Side-chain swaps in a nanobody directed at a cyclic-phosphate processing Receiver domain

A binder at this site had to accommodate exposed aromatic and aliphatic side chains alongside charged and polar groups, covering the former without leaving the latter buried and unpaired. The target was a cyclic-phosphate processing Receiver domain-containing protein from the PVC group, and the binder was a nanobody. All structures and outcomes came from computational prediction, and no binding was measured.

Target sequence: MKKILMLEDSEGRLMAFRNAVSHLPNLELVVWHDAFQMMKELPEHLPTASLISLDHDLMPQKGATADPGSGLDVAGFLVKQKPVCSVIVHTTNFEKGWAMINELSYAKWDVHRAAPAGMGESWVLDSWLPMARRLLGFDREG

Starting nanobody: QVQLVESGGGLVQAGGSLRLSCAASGSLVSRNNVGWYRQAPGKQRELVAAIFRDGIAEYADSVKGRFTLSRDNAKNTVYLQMNSLKPEDTAVYYCNVPYRGGYWGQGTQVTVSS

Structure prediction before any mutation:
Amino acid sequence: MKKILMLEDSEGRLMAFRNAVSHLPNLELVVWHDAFQMMKELPEHLPTASLISLDHDLMPQKGATADPGSGLDVAGFLVKQKPVCSVIVHTTNFEKGWAMINELSYAKWDVHRAAPAGMGESWVLDSWLPMARRLLGFDREG
Amino acid sequence: QVQLVESGGGLVQAGGSLRLSCAASGSLVSRNNVGWYRQAPGKQRELVAAIFRDGIAEYADSVKGRFTLSRDNAKNTVYLQMNSLKPEDTAVYYCNVPYRGGYWGQGTQVTVSS
Repeated sequence: MKKILMLEDSEGRLMAFRNAVSHLPNLELVVWHDAFQMMKELPEHLPTASLISLDHDLMPQKGATADPGSGLDVAGFLVKQKPVCSVIVHTTNFEKGWAMINELSYAKWDVHRAAPAGMGESWVLDSWLPMARRLLGFDREG
Repeated sequence: QVQLVESGGGLVQAGGSLRLSCAASGSLVSRNNVGWYRQAPGKQRELVAAIFRDGIAEYADSVKGRFTLSRDNAKNTVYLQMNSLKPEDTAVYYCNVPYRGGYWGQGTQVTVSS
């Protein structure tokens, strides 16, 4: 069982991500919409994580007033942990994505970027999925 | 003791090109990620391009397709090739290495006349 840990709050992106991973065998996608909730639960999930994928910008959930944090908050948590898998930064926020990549890289995480580009969510299938397949080891045997 | 030095700025006509350099002694530029920022008068400094240790470069949307980063590790230098320059590219350009609190150069002025 491969497990992807994801920070993402966009319904359209999440639909695209779930569709993309349906092409991958024996995979669990665990999603958080809130950075602080993800950080609280990460100790439970990290030992079995196969890949982490992080957005930066989050909005409060409907009806909530609490700050959901950001991908940079999750990166700050991860830099204090032993690296266990590759990380994809998938934000349109160039400056904060740059900061996340640097922090994780200095802490010796294997970090990559799959930035949204083009129209709609096609980048998930065209850029993110090929990268995720490679980092999860699905491409080794064809 | 280690200093970043930008060079290559100047005055250029719209549509023209400039090549900026960011150099340092030692391995600071060759071993670290390097970002280029710009700051126009009265505006906040913005990141326009970054090159990572593995040689992959990323760009702000406003410069994508026009600016190209490259790294020469033997010279401990990063180059920013700026093509198809526009008046809105006018700014002081700074290189930055976000290592141990950050290293910054003094900046180099780019002025694009219409």

Residues were numbered sequentially along each chain, without an antibody numbering scheme. In the starting model, binder N33, L47, A50, F52 and P98 surrounded target W98, while binder L47, A50, E58 and A60 lay against target F94. Each variant was compared with the parent sequence, meaning the best design up to that point.

The variant bearing E to G at position 58 was predicted to perform like the parent sequence. In CDR2, the glutamate had rested on target F94 and formed a salt bridge with target R113, whereas glycine only grazed F94. Binder D54 now paired with R113, which may have compensated.

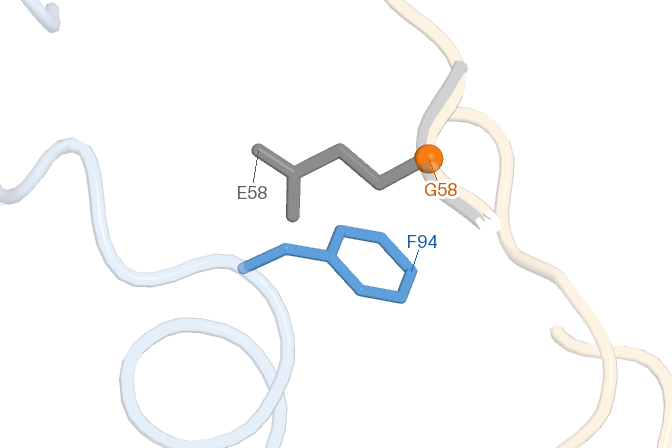
E to G at position 58 is shown near target F94, with the old side chain gray, the new one orange and the target blue. Here and below, any dashes link polar atoms that lie close in one sampled model; the discussion ignores those that don't recur across predictions.

For N to F at position 32 with A to R at position 50, the predicted outcome was a loss. Binder N32, in CDR1, had made no consistent contact, while A50, in CDR2, had touched target F94 and W98. No reliable pose emerged. A long, charged arginine plausibly fitted poorly against those rings, although the swaps were not separated.

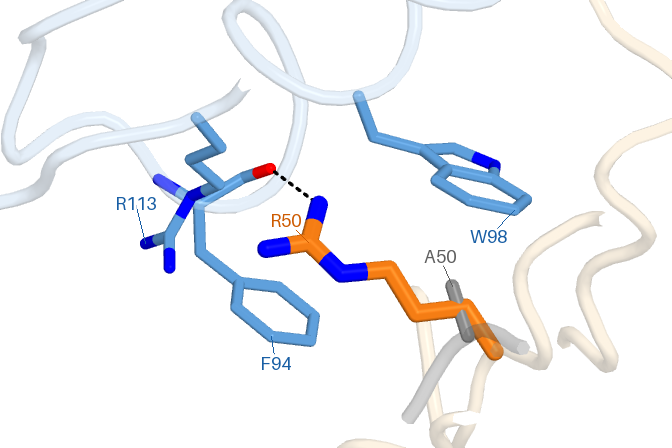
A to R at position 50 is shown with target F94, W98 and R113.

With G to I at position 35, the target was expected to be held more weakly. This CDR1 glycine had lain just within reach of target W98, and the variant could not be placed with confidence. A branched side chain may have taken space that the indole ring needed.

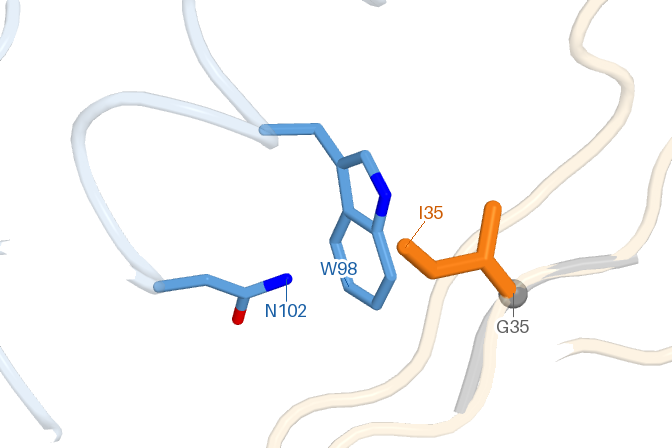
G to I at position 35 is shown with target W98 and N102.

Following G to F at position 35, the complex was predicted to be less stable. Phenylalanine might in principle stack on target W98, but the binding arrangement became uncertain, again suggesting too little room.

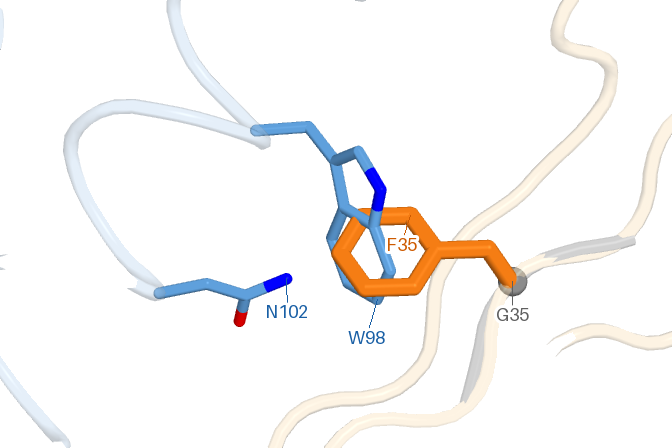
G to F at position 35 is shown with target W98 and N102.

The variant bearing N to S at position 33 and P to N at position 98 underperformed the parent sequence in the prediction. Both original residues had lain on target W98, and the CDR3 proline also on target N102. Without them, no dependable pose was found. Shortening one side chain and making the other polar may have uncovered the tryptophan, but neither swap could be singled out.

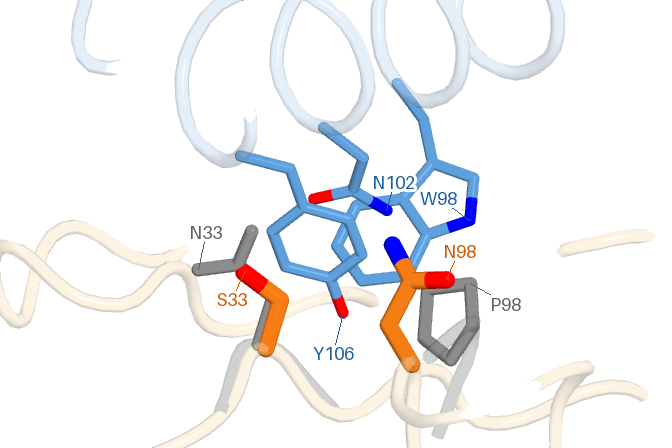
N to S at position 33 and P to N at position 98 are shown with target W98, N102 and Y106.

For F to R at position 52 with Y to S at position 99, the computed result was essentially no change. Binder F52, in CDR2, had covered target W98 and I101; arginine instead lay along target R113 and hydrogen-bonded to its backbone. In CDR3, serine brushed target S105, where tyrosine had lacked a regular partner. New contacts may have offset the lost hydrophobic ones.

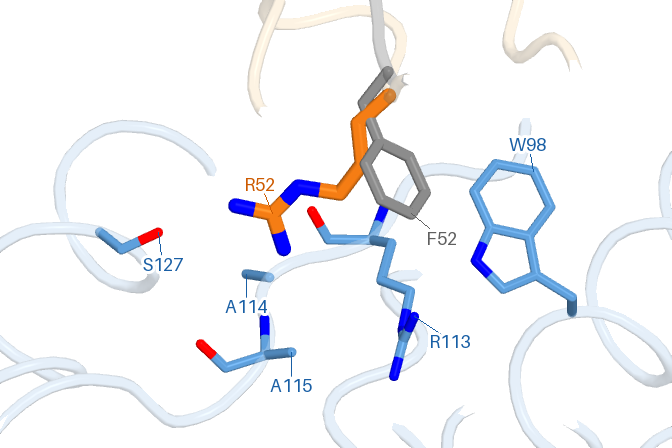
F to R at position 52 is shown with target W98, R113, A114 and A115.

With G to R at position 35, a weaker hold on the target was predicted. Arginine can lie favorably over an indole, yet replacing the glycine beside target W98 left the pose unresolved, consistent with crowding.

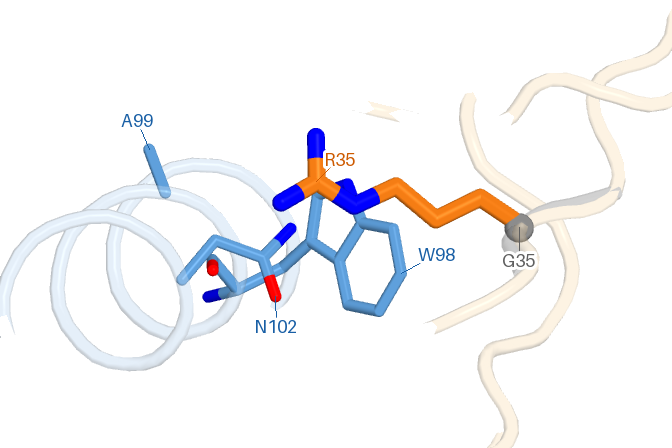
G to R at position 35 is shown with target W98, A99 and N102.

Following G to P at position 35, the modelled complex was less stable. Glycine's slight contact with target W98 gave way to an uncertain pose. Though compact, proline still adds bulk, and it could also have disturbed the binder's backbone.

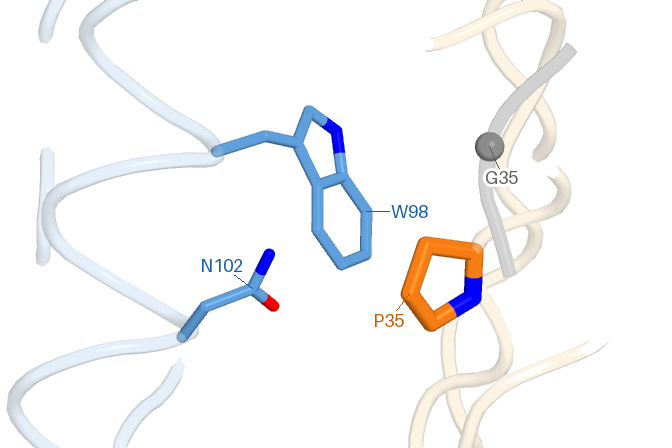
G to P at position 35 is shown with target W98 and N102.

The variant bearing G to M at position 35 and A to V at position 50 was predicted to fall behind the parent sequence. Both swaps enlarged small residues facing target W98, and no convincing complex formed. Crowding was again plausible, but could not be assigned to either position.

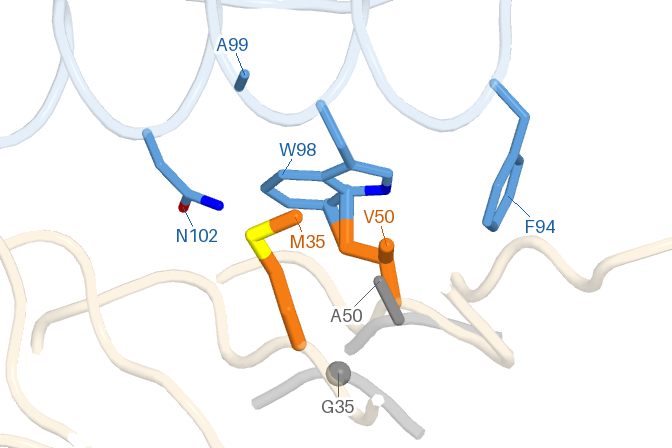
G to M at position 35 and A to V at position 50 are shown with target F94, W98, A99 and N102.

For E to N at position 58, the prediction showed neither gain nor loss. Asparagine kept the contact with target F94 and replaced the salt bridge to target R113 with a hydrogen bond. Together with the glycine variant, this suggested that the charge was dispensable. The starting design remained the parent sequence.

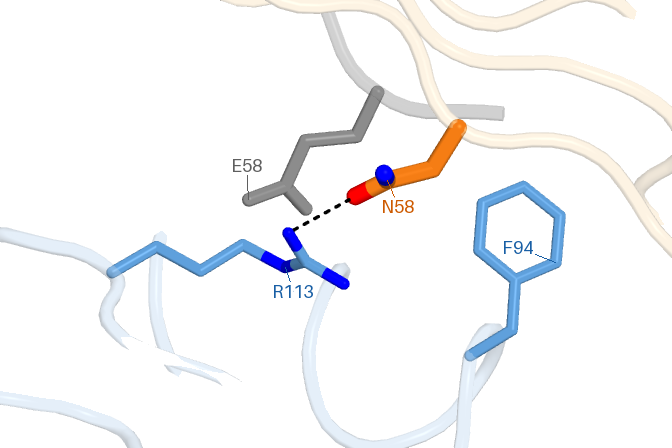
E to N at position 58 is shown with target F94 and R113.

With N to I at position 96 and Y to R at position 99, the target was expected to be held more tightly. Neither CDR3 residue had made a persistent contact, and the replacements only skimmed target W98 and Y106, respectively. In CDR2, however, binder R53 gained a salt bridge with target D110, and binder D54 packed against and hydrogen-bonded to target H112. The benefit may therefore have been indirect. Both swaps were carried forward, their separate contributions unknown.

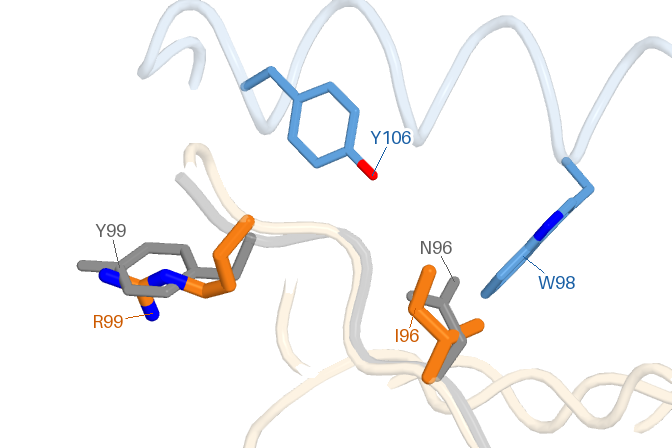
N to I at position 96 and Y to R at position 99 are shown with target W98 and Y106.

Following R to W at position 53, the complex was computed to be less stable. Arginine had paired with target D110 and hydrogen-bonded to target H112 and the V111 backbone. Tryptophan only glanced off target H112, M131 and R134, and binder D54 also lost H112. An uncharged ring apparently could not replace this polar network.

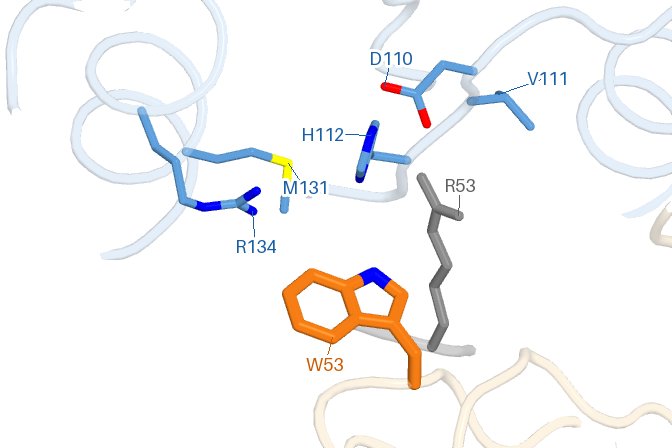
R to W at position 53 is shown with target D110, V111, H112, M131 and R134.

The variant bearing P to F at position 98 was predicted to underperform the parent sequence. Phenylalanine still met target W98 and N102, and binder E58 gained contacts. However, the hydrogen bond from binder Y37 to W98 disappeared, as did binder A50's contact with target F94 and binder R53's salt bridge. The larger ring may have shifted the whole interface.

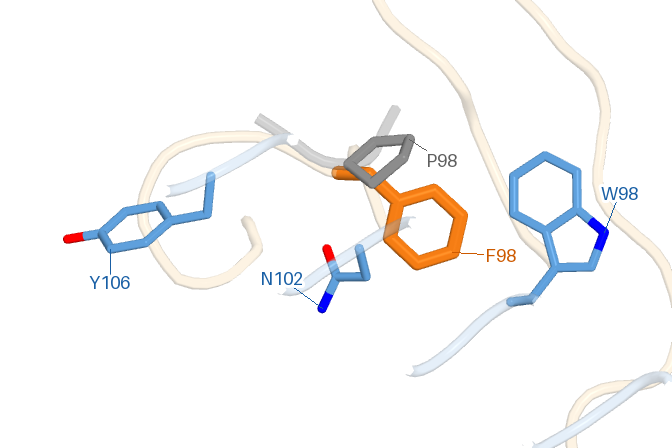
P to F at position 98 is shown with target W98, N102 and Y106.

For D to E at position 54, the predicted outcome was about even, and the swap was not kept. The longer acid retained its contacts with target H112 and M131 but gave up a salt bridge to target R134 and a hydrogen bond to the target R113 backbone. Those two links thus seemed nonessential.

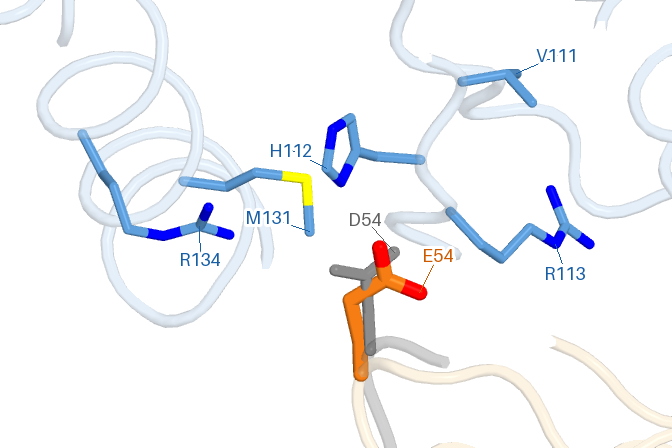
D to E at position 54 is shown with target H112, R113, M131 and R134.

With N to H at position 33, a tighter hold on the target was predicted. Asparagine had touched only target W98; histidine also reached target I101 and V111 and hydrogen-bonded to the V111 backbone. A flat ring with polar nitrogens probably suited this junction of hydrophobic side chains and exposed backbone. Although binder R53 lost its hydrogen bond to target H112 and binder D54 its salt bridge, this variant became the parent sequence.

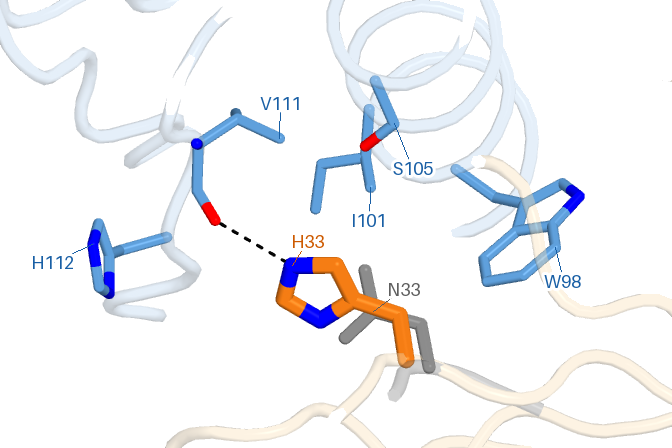
N to H at position 33 is shown with target W98, I101, V111 and H112.

Following R to W at position 99, the modelled complex was about equally stable, so arginine stayed. It had lightly touched target S105, K108 and W109, whereas tryptophan grazed only S105, in keeping with a peripheral position.

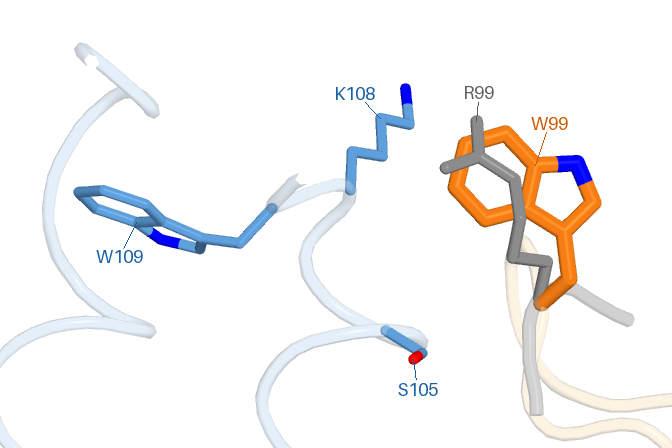
R to W at position 99 is shown with target S105, K108 and W109.

The variant bearing R to P at position 99 was predicted to outperform the parent sequence and was carried forward. Proline likewise only brushed target S105. Binder I56 gained contact with target A115, while binder Y37 no longer packed on target W98 and binder R53 lost its backbone hydrogen bond. These contacts did not explain the gain; a second consecutive proline may have stiffened CDR3 in a useful shape.

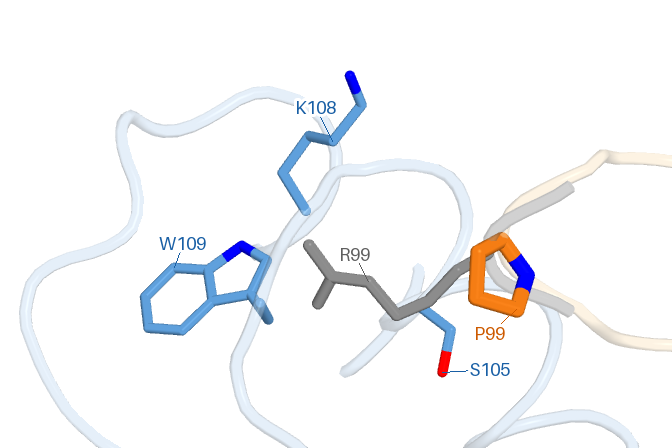
R to P at position 99 is shown with target S105, K108 and W109.

For A to I at position 50 with Y to M at position 59, the predicted outcome was a large loss. Isoleucine still met target F94 and W98, and methionine, like tyrosine, scarcely reached F94. Yet binder F52 came away from W98, and binder D54 from target H112. Extra bulk at position 50 may have displaced CDR2, although that position was never changed alone.

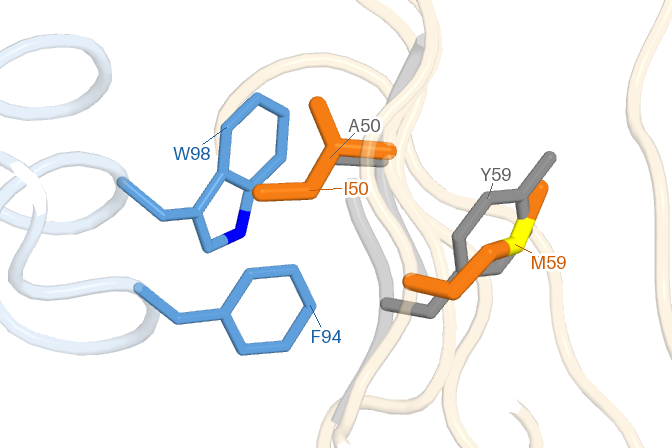
A to I at position 50 and Y to M at position 59 are shown with target F94 and W98.

The best design overall carried N to H at position 33, N to I at position 96 and Y to P at position 99. Its predicted binding was far better than that of the starting nanobody, and its interface was modelled with confidence.

Final nanobody: QVQLVESGGGLVQAGGSLRLSCAASGSLVSRNHVGWYRQAPGKQRELVAAIFRDGIAEYADSVKGRFTLSRDNAKNTVYLQMNSLKPEDTAVYYCIVPPRGGYWGQGTQVTVSS

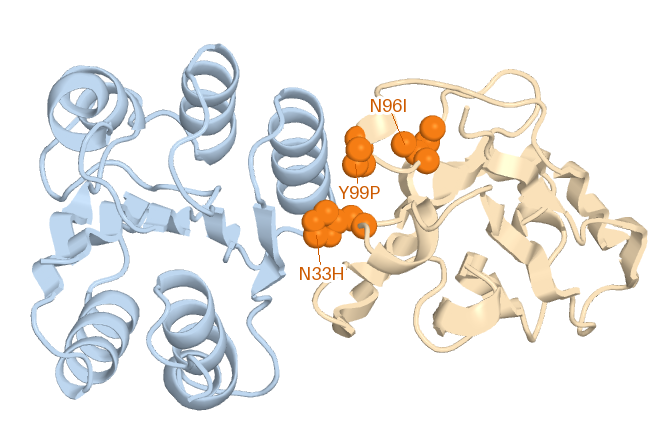
The final complex is shown with the target pale blue, the binder pale orange and the side chains that differ from the start as orange spheres.

Overall, the predictions favored a close fit around target W98 and F94, built from binder H33, Y37, L47, A50, F52 and P98, with histidine at 33 also bonding to the target's V111 backbone. Beside this patch, they favored arginine at binder position 53 to pair with target D110, and they accepted either acid at 54 against target H112. Binder I56 covered target R113 to A115. In CDR3, proline was preferred at 99, while isoleucine at 96 was supported only as part of a pair. Binder position 58 tolerated glycine and asparagine, and 52 accepted arginine in a double swap. The predictions argued against every tested replacement of binder G35, against tryptophan at 53 and phenylalanine at 98 and, less certainly, against side chains larger than alanine at 50.